The starting design was a 71-residue minibinder that laid two helices against a DUF937 domain-containing protein from Acetobacter.

Target sequence: MSDFIQNLVGKVEGALGVNLQGEMQQQLQKLLQPETLQNILAQADQAGLGDKVRSWIGQGSNVPATADEIRDILGSGTVHDLVQRTGLPADAVLTTLAHFLPQAVDKKTPDGTLPTTEPAKEA

Starting design: SEKEKRKKALRKELEDMYNLLAQVMLLKKSIREKARTSKNPAYYRRQDRALMGQINELMEEIEKVEEALAQ

The predicted pose of the binder on its target:
């Protein structure tokens, strides 16, 4: 991790009294719930990008995404909500997710399968 | 080669920067939600403005690394 990254982490954590990894883990759990991943894959299939998203789930190399592909996979409503909730430009949101989402999905599906919705059957 | 080693190091740094950017963006989302629901919204709005400054600084550094990779 570079000196720039370490300094910026220190500024954020110090100024806000937070643990960035803890905050990320909390938000990541919400994003990668089994229902959410199934919806992402369904949207990707509609956009013709299902194989790319499946590469992120598999144990092979992740196929990278572009900002435009992330927009297609998430849908315009989801992107608009993230823009509004973060207060950031849409391009910044999409570019960040294009780099981050493939590896986040891969980490939550290490055996190459979607998480089951077994608990949802009982609900 | 030395050029290939440098590009590999820059790609690793870029990955770390985008991972940090995602972390700070999600934190910014959480802070903005707290500002909407808190009895002390001014505290969280100040934090949100500070996070915007940190995000802009990070995005500028990402651009520099991306330019270096293009060479």
């Amino acid at each position: 991790m570079s000196d720039f990254i370490q300094n910026l982490v220190g500024k954020v954590e110090g100024a806000l009294g937070v643990n960035l990894q803890g905050e990320m883990q909390q938000q990541l759990q919400k994003l990668l719930q089994p229902e959410t991943l199934q919806n992402i894959l369904a949207q990707a299939d509609q956009a013709g990008l299902g194989d790319k998203v499946r590469s992120w789930i598999g144990q092979g190399s992740n196929v990278p995404a572009t900002a435009d592909e992330i927009r297609d996979i998430l849908g315009s409503g989801t992107v608009h909500d993230l823009v509004q909730r973060t207060g950031l430009p849409a391009d910044a949101v999409l570019t960040t997710l294009a780099h981050f989402l493939p590896q986040a999905v891969d980490k939550k599906t290490p055996d190459g399968t979607l998480p089951t919705t077994e608990p949802a059957k009982e609900a | 080669s030395e050029k290939e080693k440098r590009k590999k190091a820059l790609r690793k740094e870029l990955e770390d920067m985008y991972n940090l950017l995602a972390q700070v963006m999600l934190l910014k989302k959480s802070i903005r939600e707290k500002a909407r629901t808190s009895k002390n919204p001014a505290y969280y709005r100040r934090q949100d403005r500070a996070l915007m400054g940190q995000i802009n600084e990070l995005m500028e550094e990402i651009e520099k690394v991306e330019e270096a990779l293009a060479q």

Nothing was measured in a laboratory: the structures were computed, and each effect was judged from how a model rated the predicted interface.

The binder's first helix made most of the contacts. Its Tyr18, Leu21, Ala22 and Met25 covered a target surface running from Leu88 to Phe100, while its Met17 and Leu20 met the target's N-terminal helix. Farther along, Lys28 and Arg32 hydrogen-bonded to the target backbone between Gln84 and Thr86. The second helix ran beside target residues Phe4 to Leu16 and also reached target Leu88.

The first mutant, Leu51→Asn/Glu61→Lys, altered the second helix, where Leu51 had rested on target Val12 and Leu16, and Glu61 on target Phe4. Predicted affinity decreased sharply, and the binder could no longer be placed with confidence. A polar amide probably suited the aliphatic patch poorly, although the charge reversal may also have contributed.

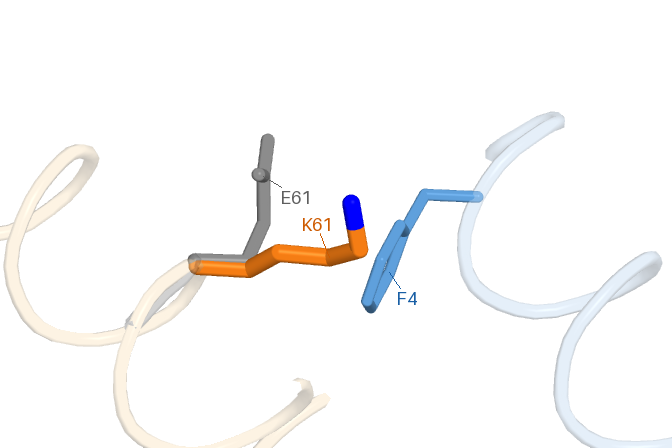
Glu61→Lys near target Phe4, with the mutant laid onto the earlier pose, the old side chain in gray, the new one in orange and the target in blue. Dashes in these pictures mark polar contacts in a single prediction; a bond that most other predictions lack is treated as absent in the text.

Lys5→Arg/Gln23→Ala changed a lysine with no lasting target contact and a glutamine that lay against target Met24. The result was a large decrease in predicted affinity, with no reliable binding mode. The contacts did not explain so large an effect, and neither mutation could be blamed alone.

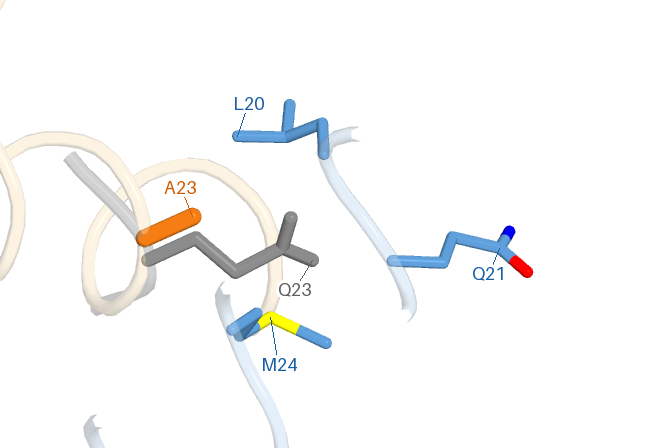
Gln23→Ala beside target Leu20, Gln21 and Met24.

In Ala22→Glu/Glu57→Leu, the original alanine had touched target Phe100, while the glutamate had touched target Phe4 and formed a salt bridge with target Lys11. Predicted affinity fell steeply, and no convincing complex emerged. Burying a carboxylate beside an aromatic ring was probably costly, and leucine could not have kept the salt bridge.

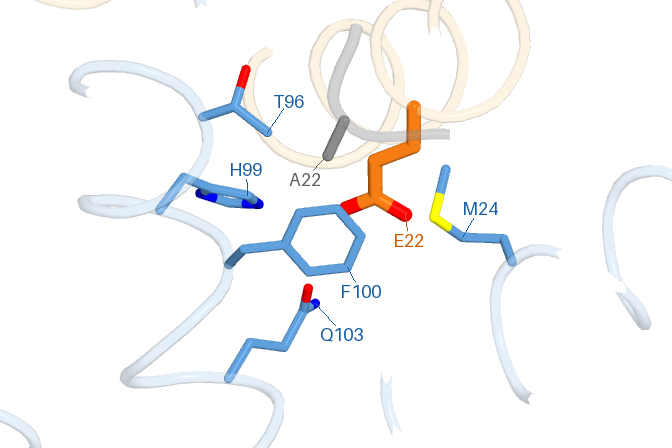
Ala22→Glu among target Met24, Thr96, His99, Phe100 and Gln103.

Asn19→Tyr/Gln54→Phe replaced two amides, the first hydrogen-bonded to target Gln103 and the second lying across target Leu8, Lys11 and Val12. Predicted affinity increased, and this mutant became the best design so far and the parent for further mutations. Tyr19 reached target Leu28, Phe100, Gln103, Ala104 and Lys107, and Phe54 covered target Leu8, Val9 and Val12. Binder Glu15 also gained a hydrogen bond to target His99, though a few nonpolar contacts were lost elsewhere. The rings probably buried more hydrophobic surface than the amides had, but their separate shares were unknown.

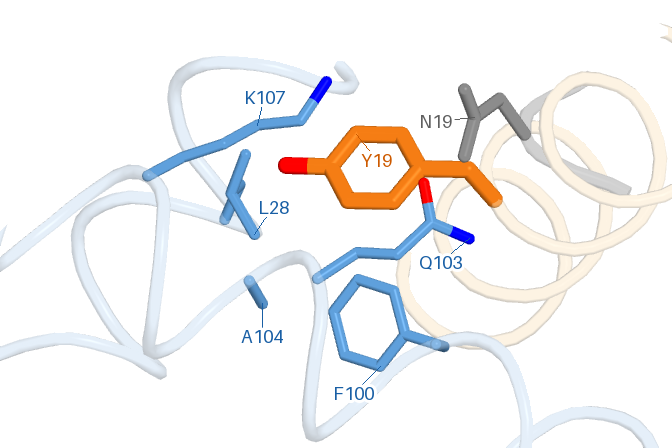
Asn19→Tyr with target Leu28, Phe100, Gln103, Ala104 and Lys107.

In that design, Leu27 touched target Glu23 and Met24, while Glu57 touched target Leu8 and paired with target Lys11. Leu27→Tyr/Glu57→Tyr left predicted affinity essentially unchanged and was not kept. Tyr27 met target Leu20 and Glu23, and Tyr57 stayed on target Leu8 without the salt bridge. That ion pair therefore seemed dispensable, unless aromatic packing made up for it.

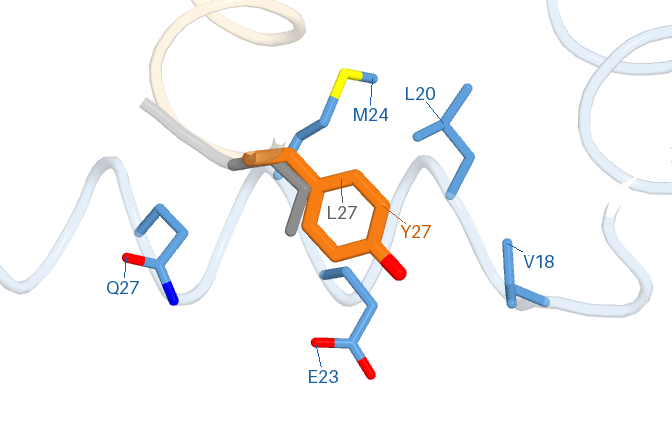
Leu27→Tyr near target Val18, Leu20, Glu23, Met24 and Gln27.

Glu13→Asp/Asp16→Ala involved two acids facing the target's N-terminus. Glu13 had leaned on target Ser2 and hydrogen-bonded to it, whereas Asp16 had only grazed target Met1. A large decrease in predicted affinity followed, leaving the binder's position uncertain. The shorter aspartate may have failed to reach the serine, though the loss of Asp16 could also have mattered.

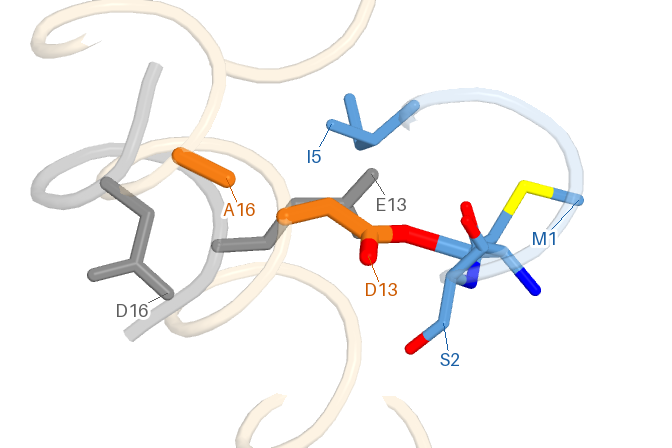
Glu13→Asp/Asp16→Ala beside target Met1, Ser2 and Ile5.

The mutant Ala22→Phe/Ser30→Leu enlarged the alanine next to target Phe100 and a serine that just brushed target Gln27. Relative to the best design so far, predicted affinity decreased. Phe22 contacted target Leu28, Leu31, Thr96, Leu97 and Phe100, while Leu30 hardly reached target Glu23. Binder Glu15, however, lost hydrogen bonds to target His99 and Gln103. The ring may have won its contacts by shifting the helix at its neighbors' expense.

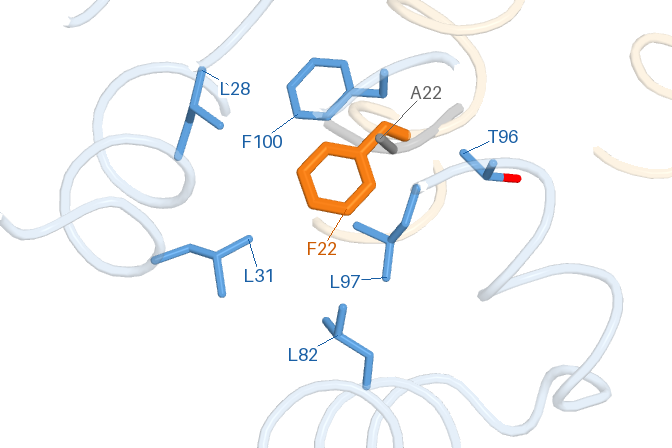
Ala22→Phe among target Leu28, Leu31, Leu82, Thr96, Leu97 and Phe100.

Gln23→Arg/Leu27→Ile changed two residues that both touched target Met24, the leucine also meeting target Glu23. This pair lowered predicted affinity. The new side chains kept those partners and Ile27 added target Leu20, but binder Glu15 again lost hydrogen bonds to target His99 and Gln103. The local contacts offered no clear cause; the added charge or the β-branched side chain may have altered how the helix sat.

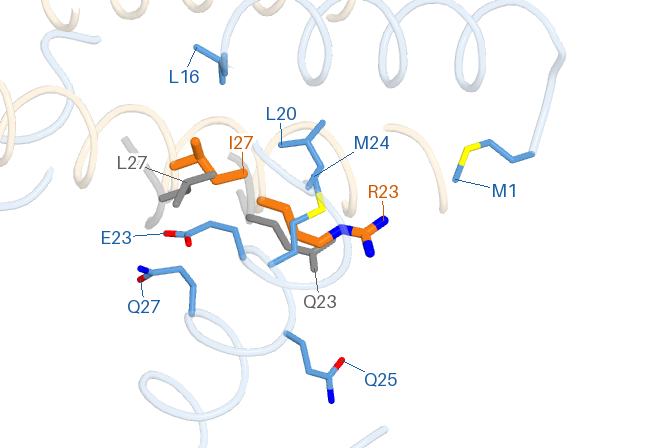
Gln23→Arg/Leu27→Ile with target residues including Leu20, Glu23, Met24 and Gln27.

Tyr19→Leu/Ser30→Gln exchanged the tyrosine that spanned target Leu28, Phe100, Gln103, Ala104 and Lys107, along with the serine at the edge of target Gln27. Predicted affinity dropped far below that of the best design so far, and no dependable pose was found. Since the serine had made so little contact, the tyrosine was the likelier loss. Leucine is hydrophobic too, but lacks the ring's reach and flat face.

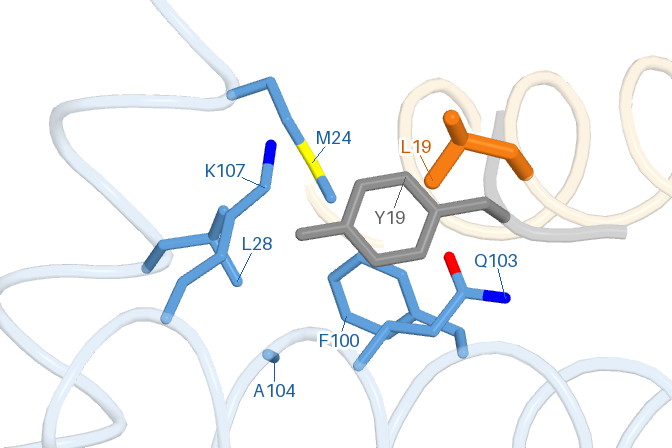
Tyr19→Leu near target Met24, Leu28, Phe100, Gln103, Ala104 and Lys107.

Glu13→Ile/Glu57→Leu put aliphatic side chains in place of the glutamate bonded to target Ser2 and the one engaging target Leu8 and Lys11. The decrease in predicted affinity was large, and the complex could not be modelled reliably. Because tyrosine had been tolerated at binder position 57, the missing salt bridge seemed an insufficient explanation. Loss of the Glu13 hydrogen bond or a poor fit of Leu57 remained plausible.

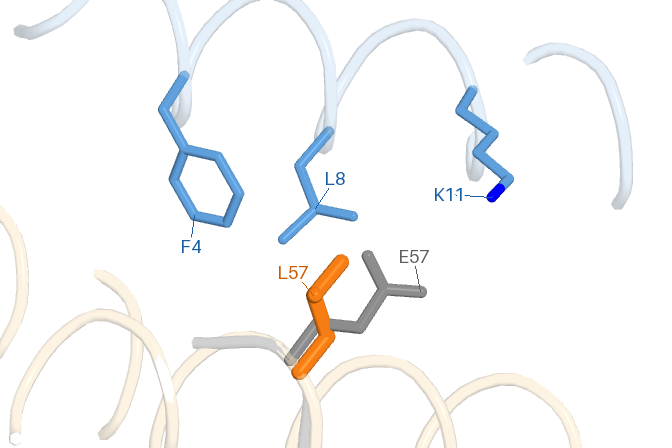
Glu57→Leu laid onto the earlier pose, with target Phe4, Leu8 and Lys11.

In Gln23→Met/Ser30→Thr, the residues replaced had rested on target Met24 and skimmed target Gln27, respectively. Predicted affinity went down. Met23 touched target Met24 and Phe100, and Thr30 found no steady partner. Elsewhere, binder Leu58 gained contact with target Leu8, but binder Glu15, Val24 and Leu27 each lost some packing, which may have outweighed the additions.

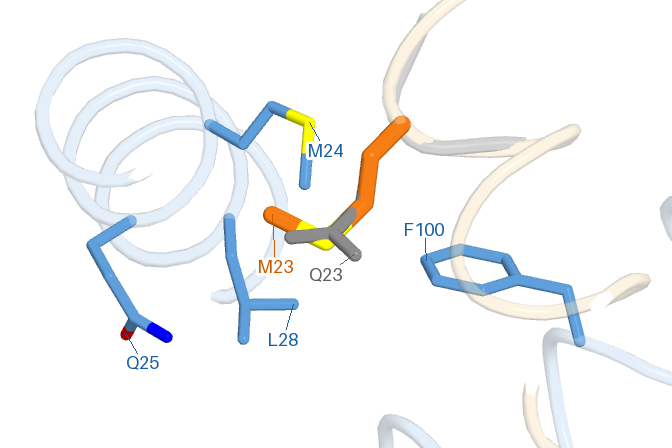
Gln23→Met beside target Met24, Gln25, Leu28 and Phe100.

Ala22→Leu/Leu51→Met made nonpolar substitutions at the sites facing target Phe100 and Leu16, respectively. The mutant showed a decrease in predicted affinity. Met51 retained the old contact and Leu22 spread over target Leu28, Thr96 and Phe100, while binder Glu15 lost its hold on target His99 and its backbone hydrogen bond to target Gln103. Glutamate, phenylalanine and leucine at binder position 22 had all accompanied decreases, suggesting limited room there, although each came with a second mutation.

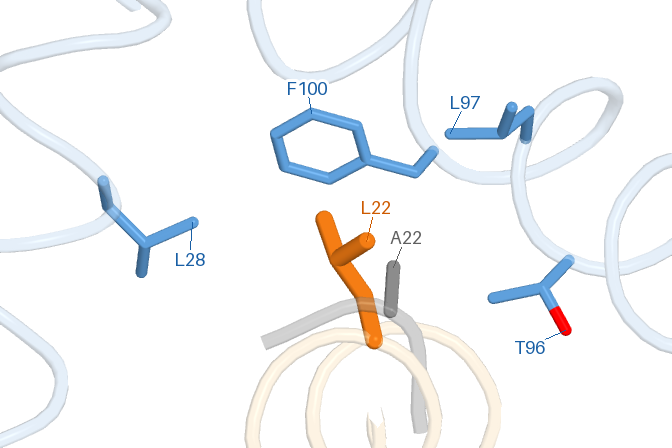
Ala22→Leu among target Leu28, Thr96, Leu97 and Phe100.

Met17→Asp/Tyr18→Val altered adjacent residues serving different target helices: the methionine had contacted target Ile5, and the tyrosine target Thr95, Thr96 and His99. Predicted affinity decreased greatly, with no well-defined binding geometry. Aspartate probably made a poor partner for isoleucine, and valine was likely too short to cover the surface under the ring. Both also favor helices less than the residues they replaced.

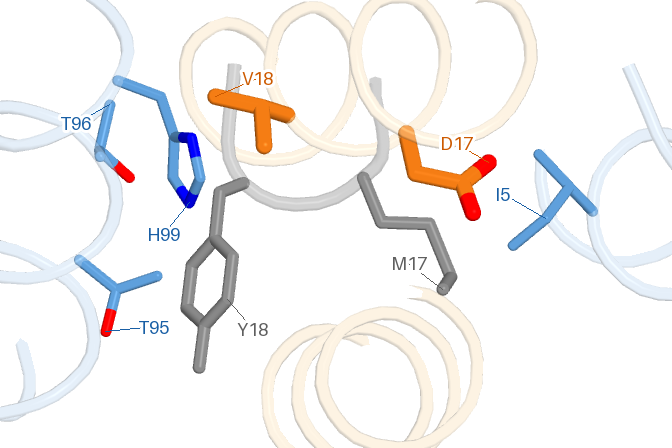
Met17→Asp/Tyr18→Val with target Ile5, Thr95, Thr96 and His99.

Met25→Thr/Glu61→Trp replaced the methionine lying among target Leu88, Val93 and Thr96, and the glutamate beside target Phe4. There was a steep loss of predicted affinity, and the binder found no trustworthy placement. Short, polar threonine may have left the largely hydrophobic site unfilled, though the bulky tryptophan could have interfered as well.

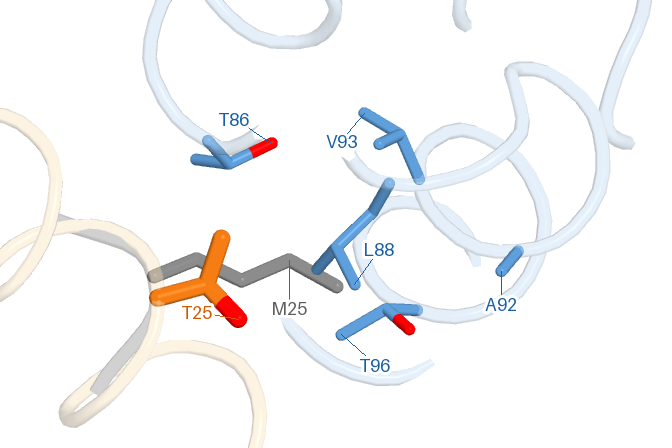
Met25→Thr laid onto the earlier pose, with target Thr86, Leu88, Ala92, Val93 and Thr96.

Val24→Met/Lys29→Met changed a valine that touched target Met24 and a lysine that lay against target Arg85. Predicted affinity increased greatly, making this the best design so far, and both mutations were carried forward. Binder Met29 settled against target Leu82, Arg85 and Thr86, whereas binder Met24 only grazed target Val12. Contacts also shifted elsewhere, with binder Tyr19 giving up target Leu28 and Ala104 for target Met24. Met29 plausibly helped by removing a positive charge beside the arginine and extending nonpolar packing, but neither mutation was tested alone.

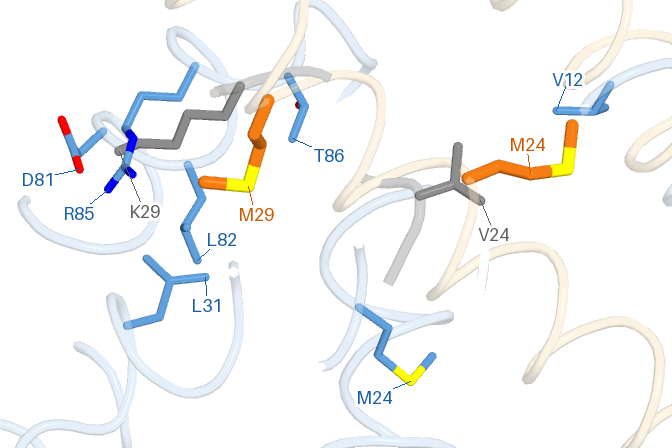
Val24→Met/Lys29→Met with target residues including Val12, Met24, Leu82, Arg85 and Thr86.

On this background, Glu15→Asp/Gln23→Ala shortened two polar side chains. Glu15 had touched and hydrogen-bonded to target His99, and Gln23 had contacted target Leu20 and Met24 while bonding to target Gln21. Predicted affinity stayed about level, so the parent was retained. Asp15 lay against target Gln103, with a backbone hydrogen bond to it, and Ala23 still touched target Met24. Neither original side-chain hydrogen bond appeared essential here. The earlier decrease with Gln23→Ala may thus have reflected its companion mutation or the different background.

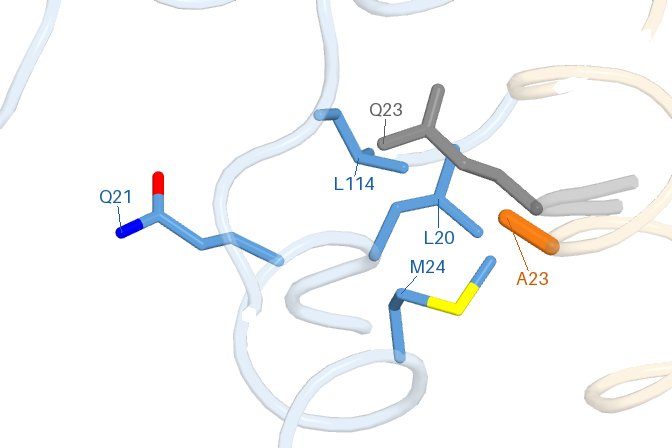
Gln23→Ala near target Leu20, Gln21, Met24 and Leu114.

The best design overall carried Asn19→Tyr/Val24→Met/Lys29→Met/Gln54→Phe. Its interface was modelled with confidence, and its predicted affinity was far above that of the start.

Final design: SEKEKRKKALRKELEDMYYLLAQMMLLKMSIREKARTSKNPAYYRRQDRALMGFINELMEEIEKVEEALAQ

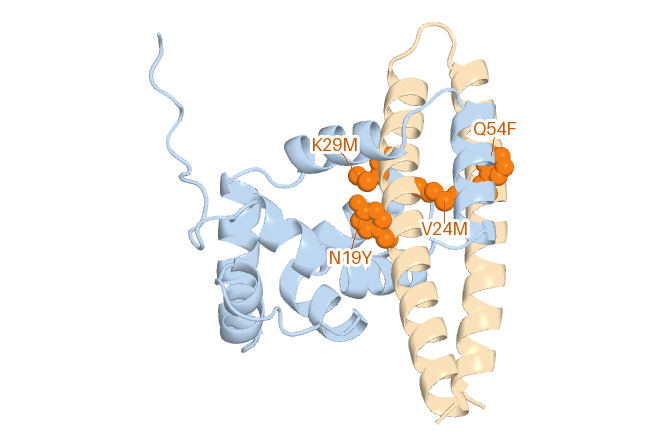
The whole final complex, with the target in pale blue, the binder in pale orange and the side chains that differ from the start as orange spheres.

Against this target, the predictions favored a broad hydrophobic face with side chains sized to each site. On the binder's first helix, that meant an aromatic residue at 19 and a small one at 22, both beside target Phe100, and an uncharged, flexible chain at 29 against target Leu82, Arg85 and Thr86, accompanied by methionine at binder position 24. They also favored keeping binder Met17, Tyr18 and Met25, with Leu51 and Phe54 of the second helix covering the target from Leu8 to Leu16. Among the binder's polar residues, Glu13 appeared worth preserving, while Glu15, Gln23 and Glu57 could be replaced in some settings. Lys28 and Arg32 still bonded to the target backbone in the final design but were never varied.

Because all mutations came in pairs, these preferences were inferences. The predictions disfavored mutants that placed polar or shorter residues at the binder's hydrophobic positions 17, 18, 25 and 51, that swapped Tyr19 for leucine, or that enlarged Ala22, even when the larger side chain touched more of the target.